The target is a Knr4/Smi1-like domain-containing protein from Neisseriaceae. Its binding site consists mostly of loops and strands, with acidic side chains set among hydrophobic patches.

Target sequence: MKKLNIWRDEGKVSASIIEKFAENLGVTFPRSYIYLISEHDYLYPEEDCFIFIDNNKNTDDRNILFLGYKKDASCHENIYTYSCIDDEYGYGNQVVAFGISANGDYICFDYRKNSSNPSIVLMYHDEFYEDELGNTKMITVPIAPDFDSFIDKLYQDVD

Starting minibinder, 93 residues: MSEEELKAKRFLRRKTKGHMNISRTIFGVMEGKSFEEASKGLDIDVEKMIEIVKEMKEYLDKSEEKDSPRFKEYRKRLEKLEKELEELKKKLQ

Co-folded model of the target and the binder:
């Protein structure tokens, strides 16, 4: 995966803290994600934008602020609050948010098709459907087939 | 979504980078939420938000699509938001 330029972060965090969080959820995070965030907790890259095709086949884009692990950070966007694992409309440990967009949408690891190698999806914070059991769920759409591919598609929006 | 609409949203993202509470609120209001609904549970720097709302209105006024129904609606919602924020600012002084 490509190297990102850092706009802002909260410094280093132990990889063991990240691994322990995933272990307590019952999932394995991609190794490249663990390494990246261990070096740059609360990562805000310069290349924070990505293009995706929404559920209506329209081109759209979002940005990412990576959720952080240190509890004494000044940034409020921490994984304990925003991972969505306990969200009423979420998917438990099957769809785990690791980033948040400016409009409040979530960027997530999706384990629903491969429990050991997640794809990357956008989970809409305010768009829902009802599943075959009658449960209301946040809509998800694909972003990338894996974490490294997601990082490779990030670009800097310059004006 | 039109190219000009994408550019407008990108401008807002750039202006709100590092200010997640402000970005969520302004994006919510542009999509039709009330200020109360969009800012629920968020700690808002009112003066900073006013500054950004004014910049966003100015951007929309210079756009090639300023007269489109979509951009007129964004402009109207941002004008209402600015007025609400100015009133809130007065109450906090």
């Amino acid at each position: 995966m490509k190297k990102l330029n850092i706009w802002r972060d909260e410094g280093k965090v132990s990889a063991s803290i990240i691994e322990k969080f995933a272990e307590n959820l019952g999932v394995t995070f991609p190794r490249s994600y663990i390494y990246l965030i261990s070096e740059h907790d609360y990562l805000y890259p310069e290349e924070d934008c990505f293009i995706f095709i929404d559920n209506n086949k329209n081109t759209d884009d979002r940005n990412i602020l990576f959720l952080g692990y240190k509890k004494d950070a000044s940034c409020h966007e921490n994984i304990y609050t925003y991972s969505c694992i306990d969200d009423e409309y979420g998917y438990g440990n099957q769809v785990v948010a690791f980033g948040i967009s400016a409009n409040g949408d979530y960027i997530c690891f999706d384990y629903r098709k491969n429990s050991s190698n997640p794809s990357i999806v956008l989970m809409y914070h305010d768009e829902f459907y009802e599943d075959e059991l009658g449960n209301t769920k946040m809509i998800t759409v694909p972003i990338a087939p894996d974490f490294d591919s997601f990082i490779d598609k990030l670009y800097q929006d310059v004006d | 979504m039109s190219e000009e609409e994408l550019k407008a949203k990108r401008f807002l993202r750039r202006k709100t980078k590092g200010h997640m509470n402000i970005s969520r609120t302004i994006f919510g209001v542009m999509e039709g939420k009330s200020f109360e609904e969009a800012s629920k549970g968020l700690d808002i720097d009112v003066e900073k938000m006013i500054e950004i709302v004014k910049e966003m209105k100015e951007y929309l006024d210079k756009s090639e699509e300023k007269d489109s129904p979509r951009f007129k609606e964004y402009r109207k919602r941002l004008e209402k938001l600015e007025k609400e924020l100015e009133e809130l600012k007065k109450k906090l002084q």

At the outset, arginines in the binder's first helix pair with target Asp61 and Asp157, while its second helix lies across target Ala102. Every structure and binding outcome here is computed, and none is measured. Each step mutates the binder and is compared with the baseline, the best design so far.

Problem: Can you tell me how binding shifts, if at all, with p.Leu6Arg and p.His19Tyr?

Solution: Predicted binding shifts upward, and both mutations are kept. In the first helix, Leu6 only grazes target Asp60, whereas arginine forms salt bridges with target Asp54 and Asp60 and hydrogen-bonds to the Thr59 backbone. Complementary charge plausibly helps, though neither mutation is tested alone. Loop position 19 makes no stable contact either way.

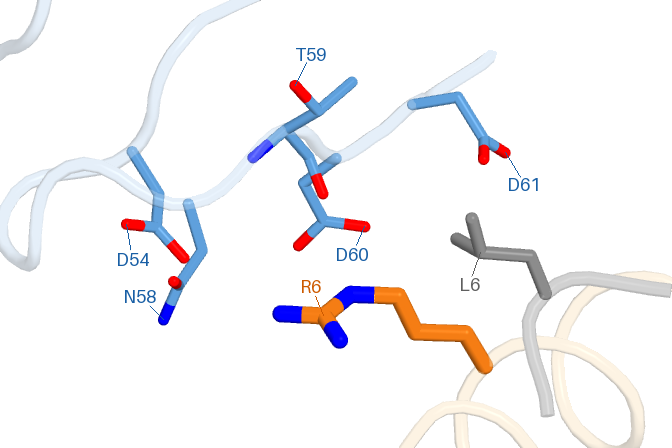
The p.Leu6Arg site near target Asp54, Thr59 and Asp60, with the old side chain gray, the new one orange and target residues blue. Each close-up shows one of several predicted models, with close polar atoms joined by dashes; a bond that most other predictions lack is treated as absent in the text.

Problem: Do p.Arg6Tyr, p.Arg14Leu, p.Arg24Tyr and p.Phe27Leu hurt or help binding?

Solution: They are predicted to hurt badly, leaving no reliable pose. The baseline's three arginines pair with target Asp54, Asp60, Asp157 and Glu77, and its Phe27 rests against target Ala102 and Asn103. Neutral replacements cannot form those salt bridges, a likely cost.

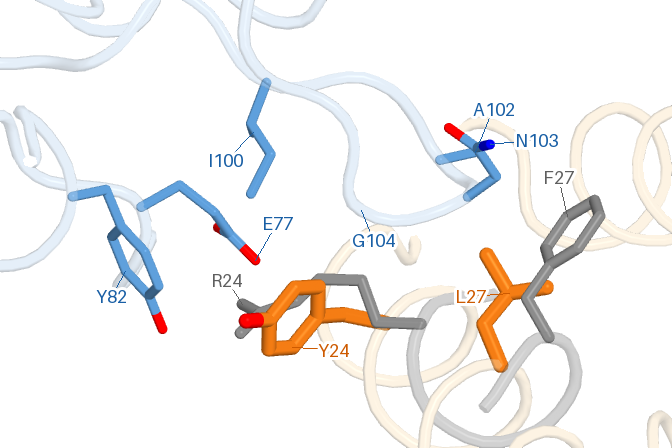
Mutations p.Arg24Tyr and p.Phe27Leu near target Glu77, Tyr82, Ala102 and Asn103.

Problem: Would the binder bind better or worse after p.Lys17Ala, p.Gly18Phe, p.Met20Lys and p.Glu31Arg?

Solution: Far worse, the prediction says, and the pose moves. In the loop, Ala17 retains target Tyr44 but loses Trp7 and the Asp48 salt bridge, while Phe18 leans on target Arg8 and Cys75. In the second helix, Lys20 brings charge beside hydrophobic target Ile100, and Arg31 gives up a hydrogen bond to target His125 and approaches Arg62, a like charge. Any of these could contribute.

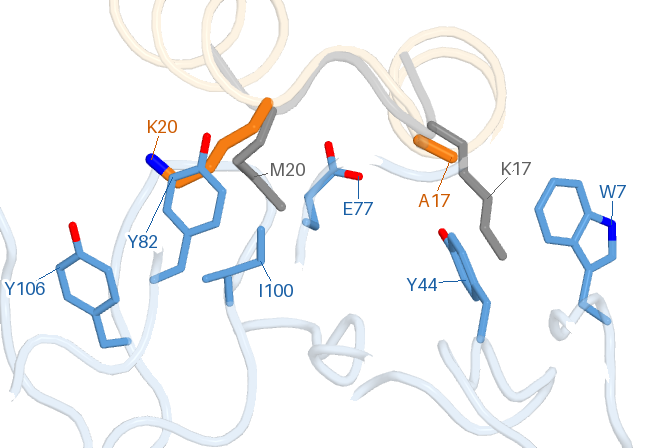
Mutations p.Met20Lys and p.Lys17Ala near target Trp7, Tyr44 and Ile100, with the old binder overlaid on the new pose.

Problem: Were the binder to carry p.Asn21His and p.Glu31Asp, how would it fare against the baseline?

Solution: Likely better, by prediction, so both second-helix mutations carry forward. Position 21 has no lasting contact before or after. The shorter Asp31 loses the hydrogen bond to target His125 and remains near the like-charged Asp126. The contacts do not explain the gain.

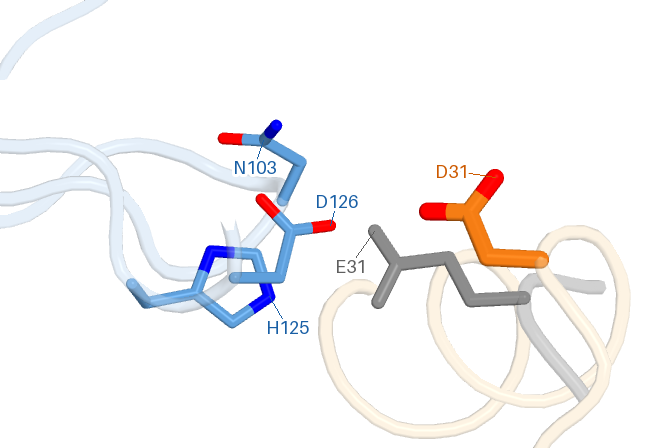
Mutation p.Glu31Asp near target His125 and Asp126.

Problem: What is the binding consequence of p.Glu3Tyr, p.Arg10Lys, p.Lys17Val and p.Gly18Tyr?

Solution: Enhanced predicted binding, and all four join the baseline. Previously uninvolved, position 3 now meets target Val158. So does Lys10, which gives up arginine's salt bridge to target Asp61; binder Arg6 takes over that partner as the pose shifts.

Val17 trades a salt bridge with target Asp48 for hydrophobic packing among Trp7, Tyr44 and Leu65. Where Gly18 offers only a backbone bond to target Arg8, tyrosine hydrogen-bonds to Arg8 and Glu10, touches His76 and bonds through its backbone to Glu77. The loop seems to fit more fully, but the credit belongs to the group.

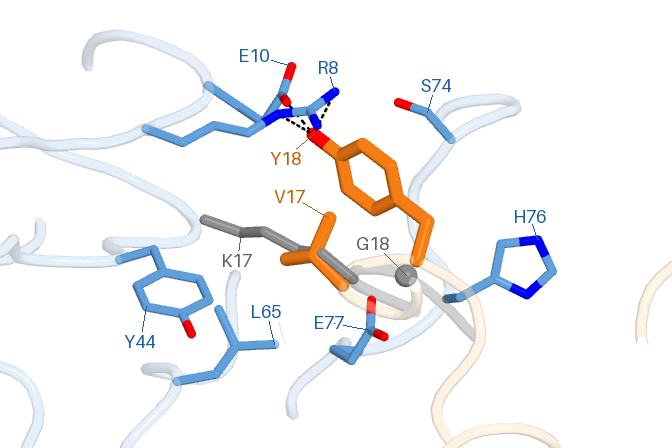
Mutations p.Lys17Val and p.Gly18Tyr near target Arg8, Glu10, Tyr44 and Leu65, with the old binder overlaid on the new pose.

Problem: How does binding shift, if at all, with p.Arg13Leu and p.His21Gln?

Solution: It shifts sharply downward in the prediction, with no trustworthy pose. From the first helix, Arg13 bridges target Asp48 and Asp157 and hydrogen-bonds to Tyr44, which leucine's side chain cannot do. Binder His21 merely brushes target Tyr82, making the lost arginine the likelier cause.

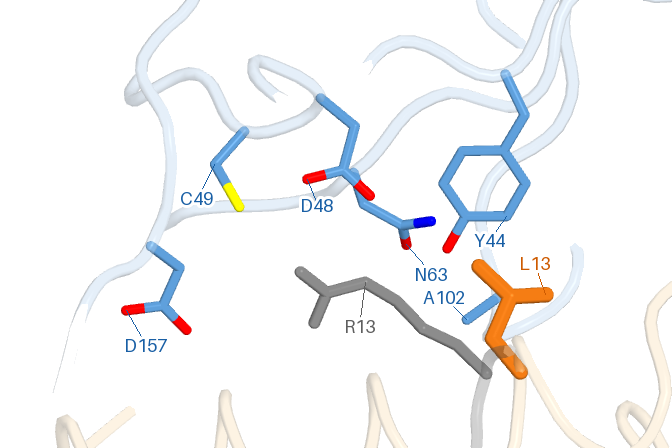
Mutation p.Arg13Leu near target Tyr44, Asp48 and Asp157.

Problem: Do p.Tyr3Ala, p.Arg6Trp, p.Val17Tyr and p.His21Trp help or hurt?

Solution: They are expected to hurt greatly, and no dependable pose emerges. The mutations remove the ring beside target Val158 and the charge paired with target Asp61. Tyrosine may also crowd the space valine occupies among target Trp7, Tyr44 and Leu65.

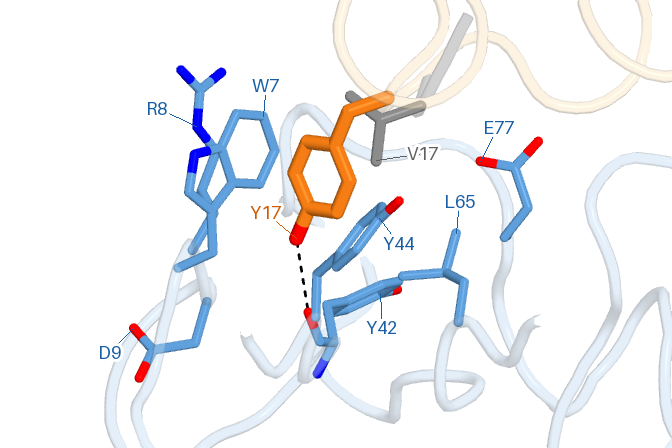
Mutation p.Val17Tyr near target Trp7, Tyr44 and Leu65.

Problem: Would binding be better or worse after p.Arg14Phe and p.Phe27Leu?

Solution: Much worse, as modelled, without a convincing pose. Binder Arg14 lies against target Trp7 and pairs with Glu46; phenylalanine could supply packing but no charge. Leu27 may also cover target Ala102 and Asn103 less well than a flat ring.

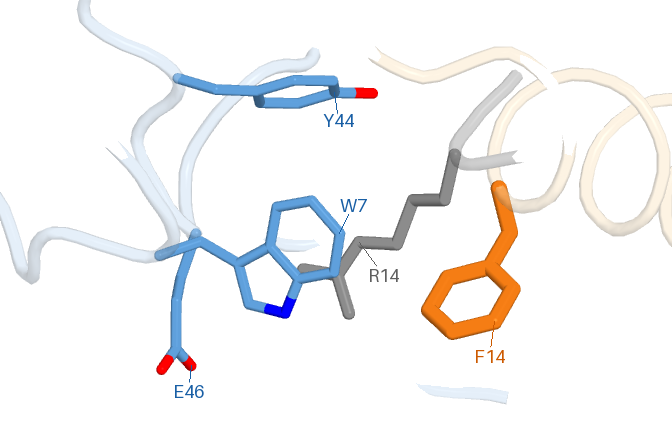
Mutation p.Arg14Phe near target Trp7, Tyr44 and Glu46.

Problem: With p.Arg13Val, p.Met20Asn, p.His21Trp and p.Phe27Glu, how would the binder compare with the baseline?

Solution: Likely far worse, as the prediction settles on no credible pose. Valine cannot make Arg13's salt bridges. Polar replacements for Met20, beside target Tyr82 and Ile100, and Phe27, over target Ala102, probably weaken the second helix's packing too.

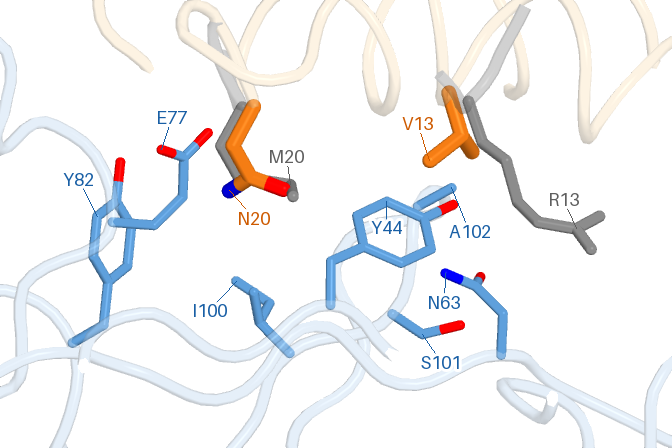
Mutations p.Met20Asn and p.Arg13Val near target Tyr44, Tyr82 and Ile100, with the variant overlaid on the earlier pose.

Problem: What do p.Lys10Leu and p.Arg13Tyr mean for binding?

Solution: Greatly reduced predicted binding, with the pose unresolved. Binder Lys10 hydrogen-bonds to the target Val158 backbone, which leucine's side chain cannot do. Tyr13 can donate a hydrogen bond but probably cannot replace a positive charge between target Asp48 and Asp157.

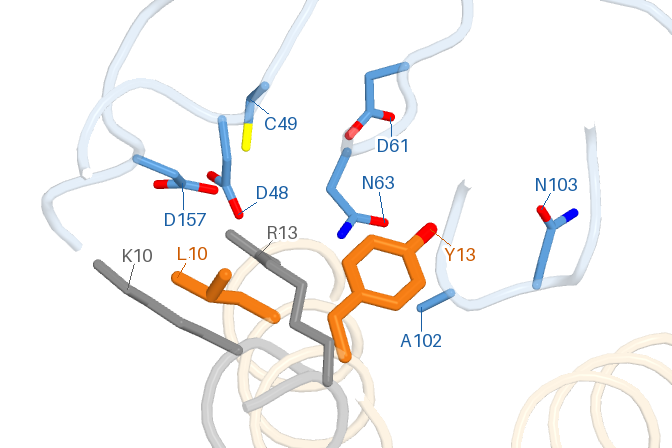
Mutations p.Arg13Tyr and p.Lys10Leu near target Asp48, Asp61 and Asp157.

Problem: Which way, if any, does binding shift with p.Arg13Leu, p.Tyr19Trp, p.Arg24Phe and p.Lys33Gly?

Solution: Steeply downward in the model, which finds no firm pose. Besides Arg13's network, the binder forfeits the groups through which Arg24 hydrogen-bonds to target Tyr106 and loop residue Lys33 pairs with target Asp126. Binder Tyr19 bonds to target Glu77 through its backbone, so tryptophan's effect is unclear.

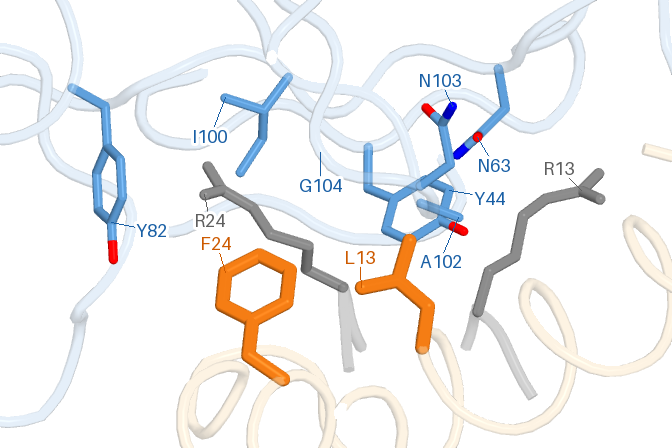
Mutations p.Arg13Leu and p.Arg24Phe near target Tyr44, Asn63, Asn103 and Gly104.

Problem: Is binding hurt or helped by p.Lys7Gln and p.Arg13Lys?

Solution: Hurt severely, according to the prediction. Lys13 keeps target Asp48 and Asn63 but loses Asp157 and Tyr44, suggesting that arginine's broad, forked tip matters beyond its charge. However, Gln7 also trades packing against target Val158 for a bond to the Asp159 backbone, and binder Tyr3 and Lys10 leave Val158 too.

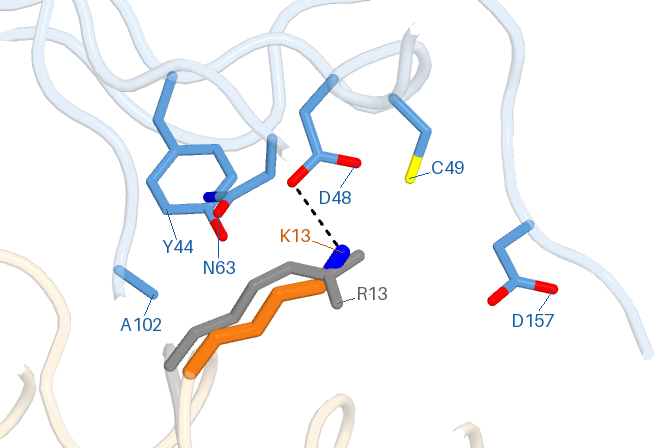
Mutation p.Arg13Lys near target Tyr44, Asp48 and Asp157.

Problem: Does the binder bind better or worse after p.Arg14Ile and p.Arg24His?

Solution: Far worse, the computation suggests. Ile14 scarcely reaches target Trp7 and loses the Glu46 salt bridge. His24 retains target Gly104 and His125 but loses Asn103 and the Tyr106 hydrogen bond. Both positions may need arginine's reach and polar tip.

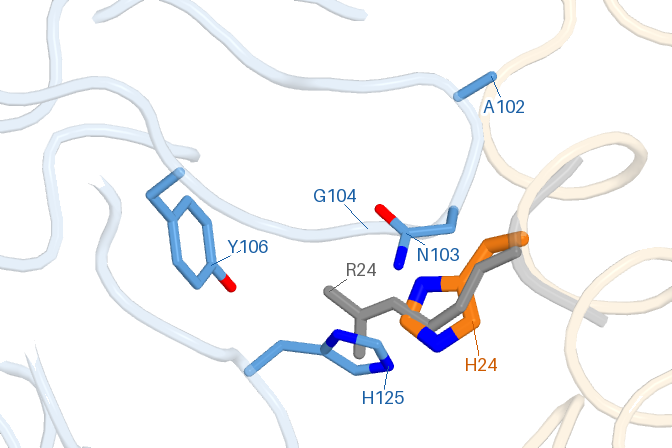
Mutation p.Arg24His near target Gly104, Tyr106 and His125.

Problem: Carrying p.Tyr3Asn and p.Lys33Leu, how would the binder fare against the baseline?

Solution: Likely worse, though the predicted drop is moderate. Asn3 only skims target Val158, where tyrosine makes solid contact, and Leu33 loses the salt bridge to target Asp126. A new pairing of binder Arg6 with target Asp157 apparently does not compensate.

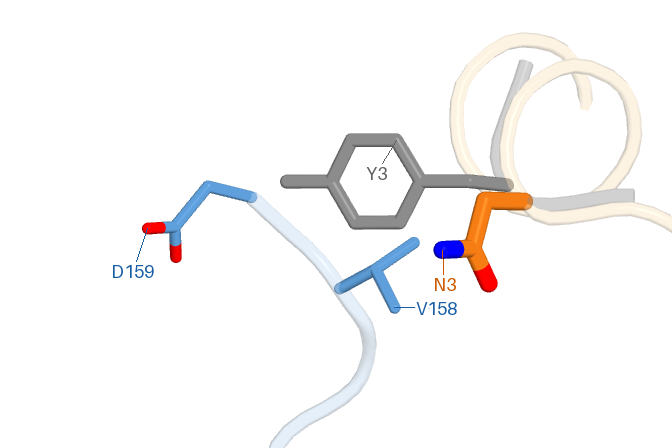
Mutation p.Tyr3Asn near target Val158 and Asp159.

Problem: How would you summarise the binding effect of p.Tyr3Glu, p.Val17Lys, p.Tyr18Gly and p.His21Tyr?

Solution: Strongly reduced predicted binding, in a shifted pose. Three mutations restore starting residues. Glu3 leaves target Val158, Lys17 regains target Asp48 but loses Tyr44 and Leu65, and Gly18 keeps only a backbone bond to target Arg8. Tyr21 just grazes target His76 and Glu77. This supports the joint value of binder Tyr3, Val17 and Tyr18.

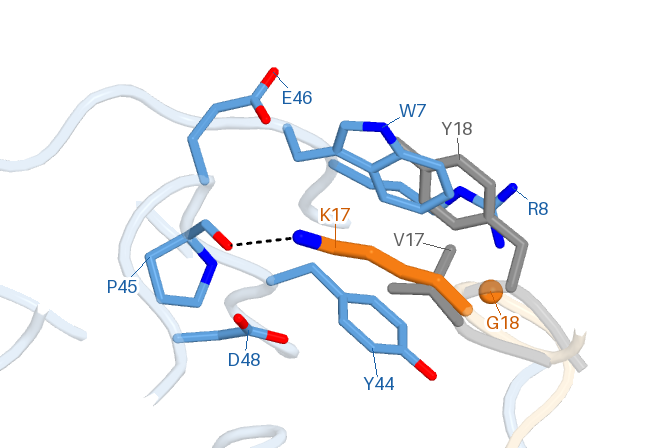
Mutations p.Val17Lys and p.Tyr18Gly near target Trp7, Arg8 and Asp48, with the old binder overlaid on the new pose.

The best design overall comes from step 5, with a confidently modelled interface and far better predicted binding than the start. It carries p.Glu3Tyr, p.Leu6Arg, p.Arg10Lys, p.Lys17Val, p.Gly18Tyr, p.His19Tyr, p.Asn21His and p.Glu31Asp.

Final sequence: MSYEERKAKKFLRRKTVYYMHISRTIFGVMDGKSFEEASKGLDIDVEKMIEIVKEMKEYLDKSEEKDSPRFKEYRKRLEKLEKELEELKKKLQ

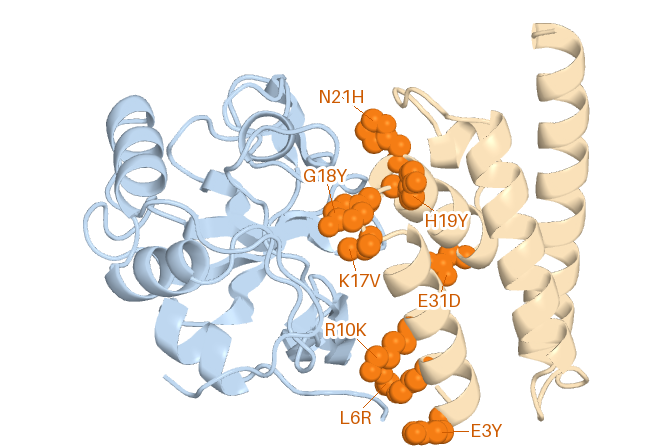
The final complex, with the target pale blue, the binder pale orange and side chains that differ from the start as orange spheres.

The predictions favor a first helix with arginines at 6, 13 and 14, facing target Asp61, the Asp48/Asp157 pair and Glu46 respectively, and with Tyr3, Lys7 and Lys10 gathered around target Val158. In the loop, they favor a compact hydrophobic residue at 17 and a hydrogen-bonding aromatic at 18. Further along, binder Met20 and Phe27 supply packing, while Arg24 and Lys33 reach target Tyr106 and Asp126.

Since mutations always come in groups, each position's role remains an inference. The predictions argue against replacing the interface arginines, even with lysine at 13, against a bulky ring at 17, and against polar side chains at 20 and 27.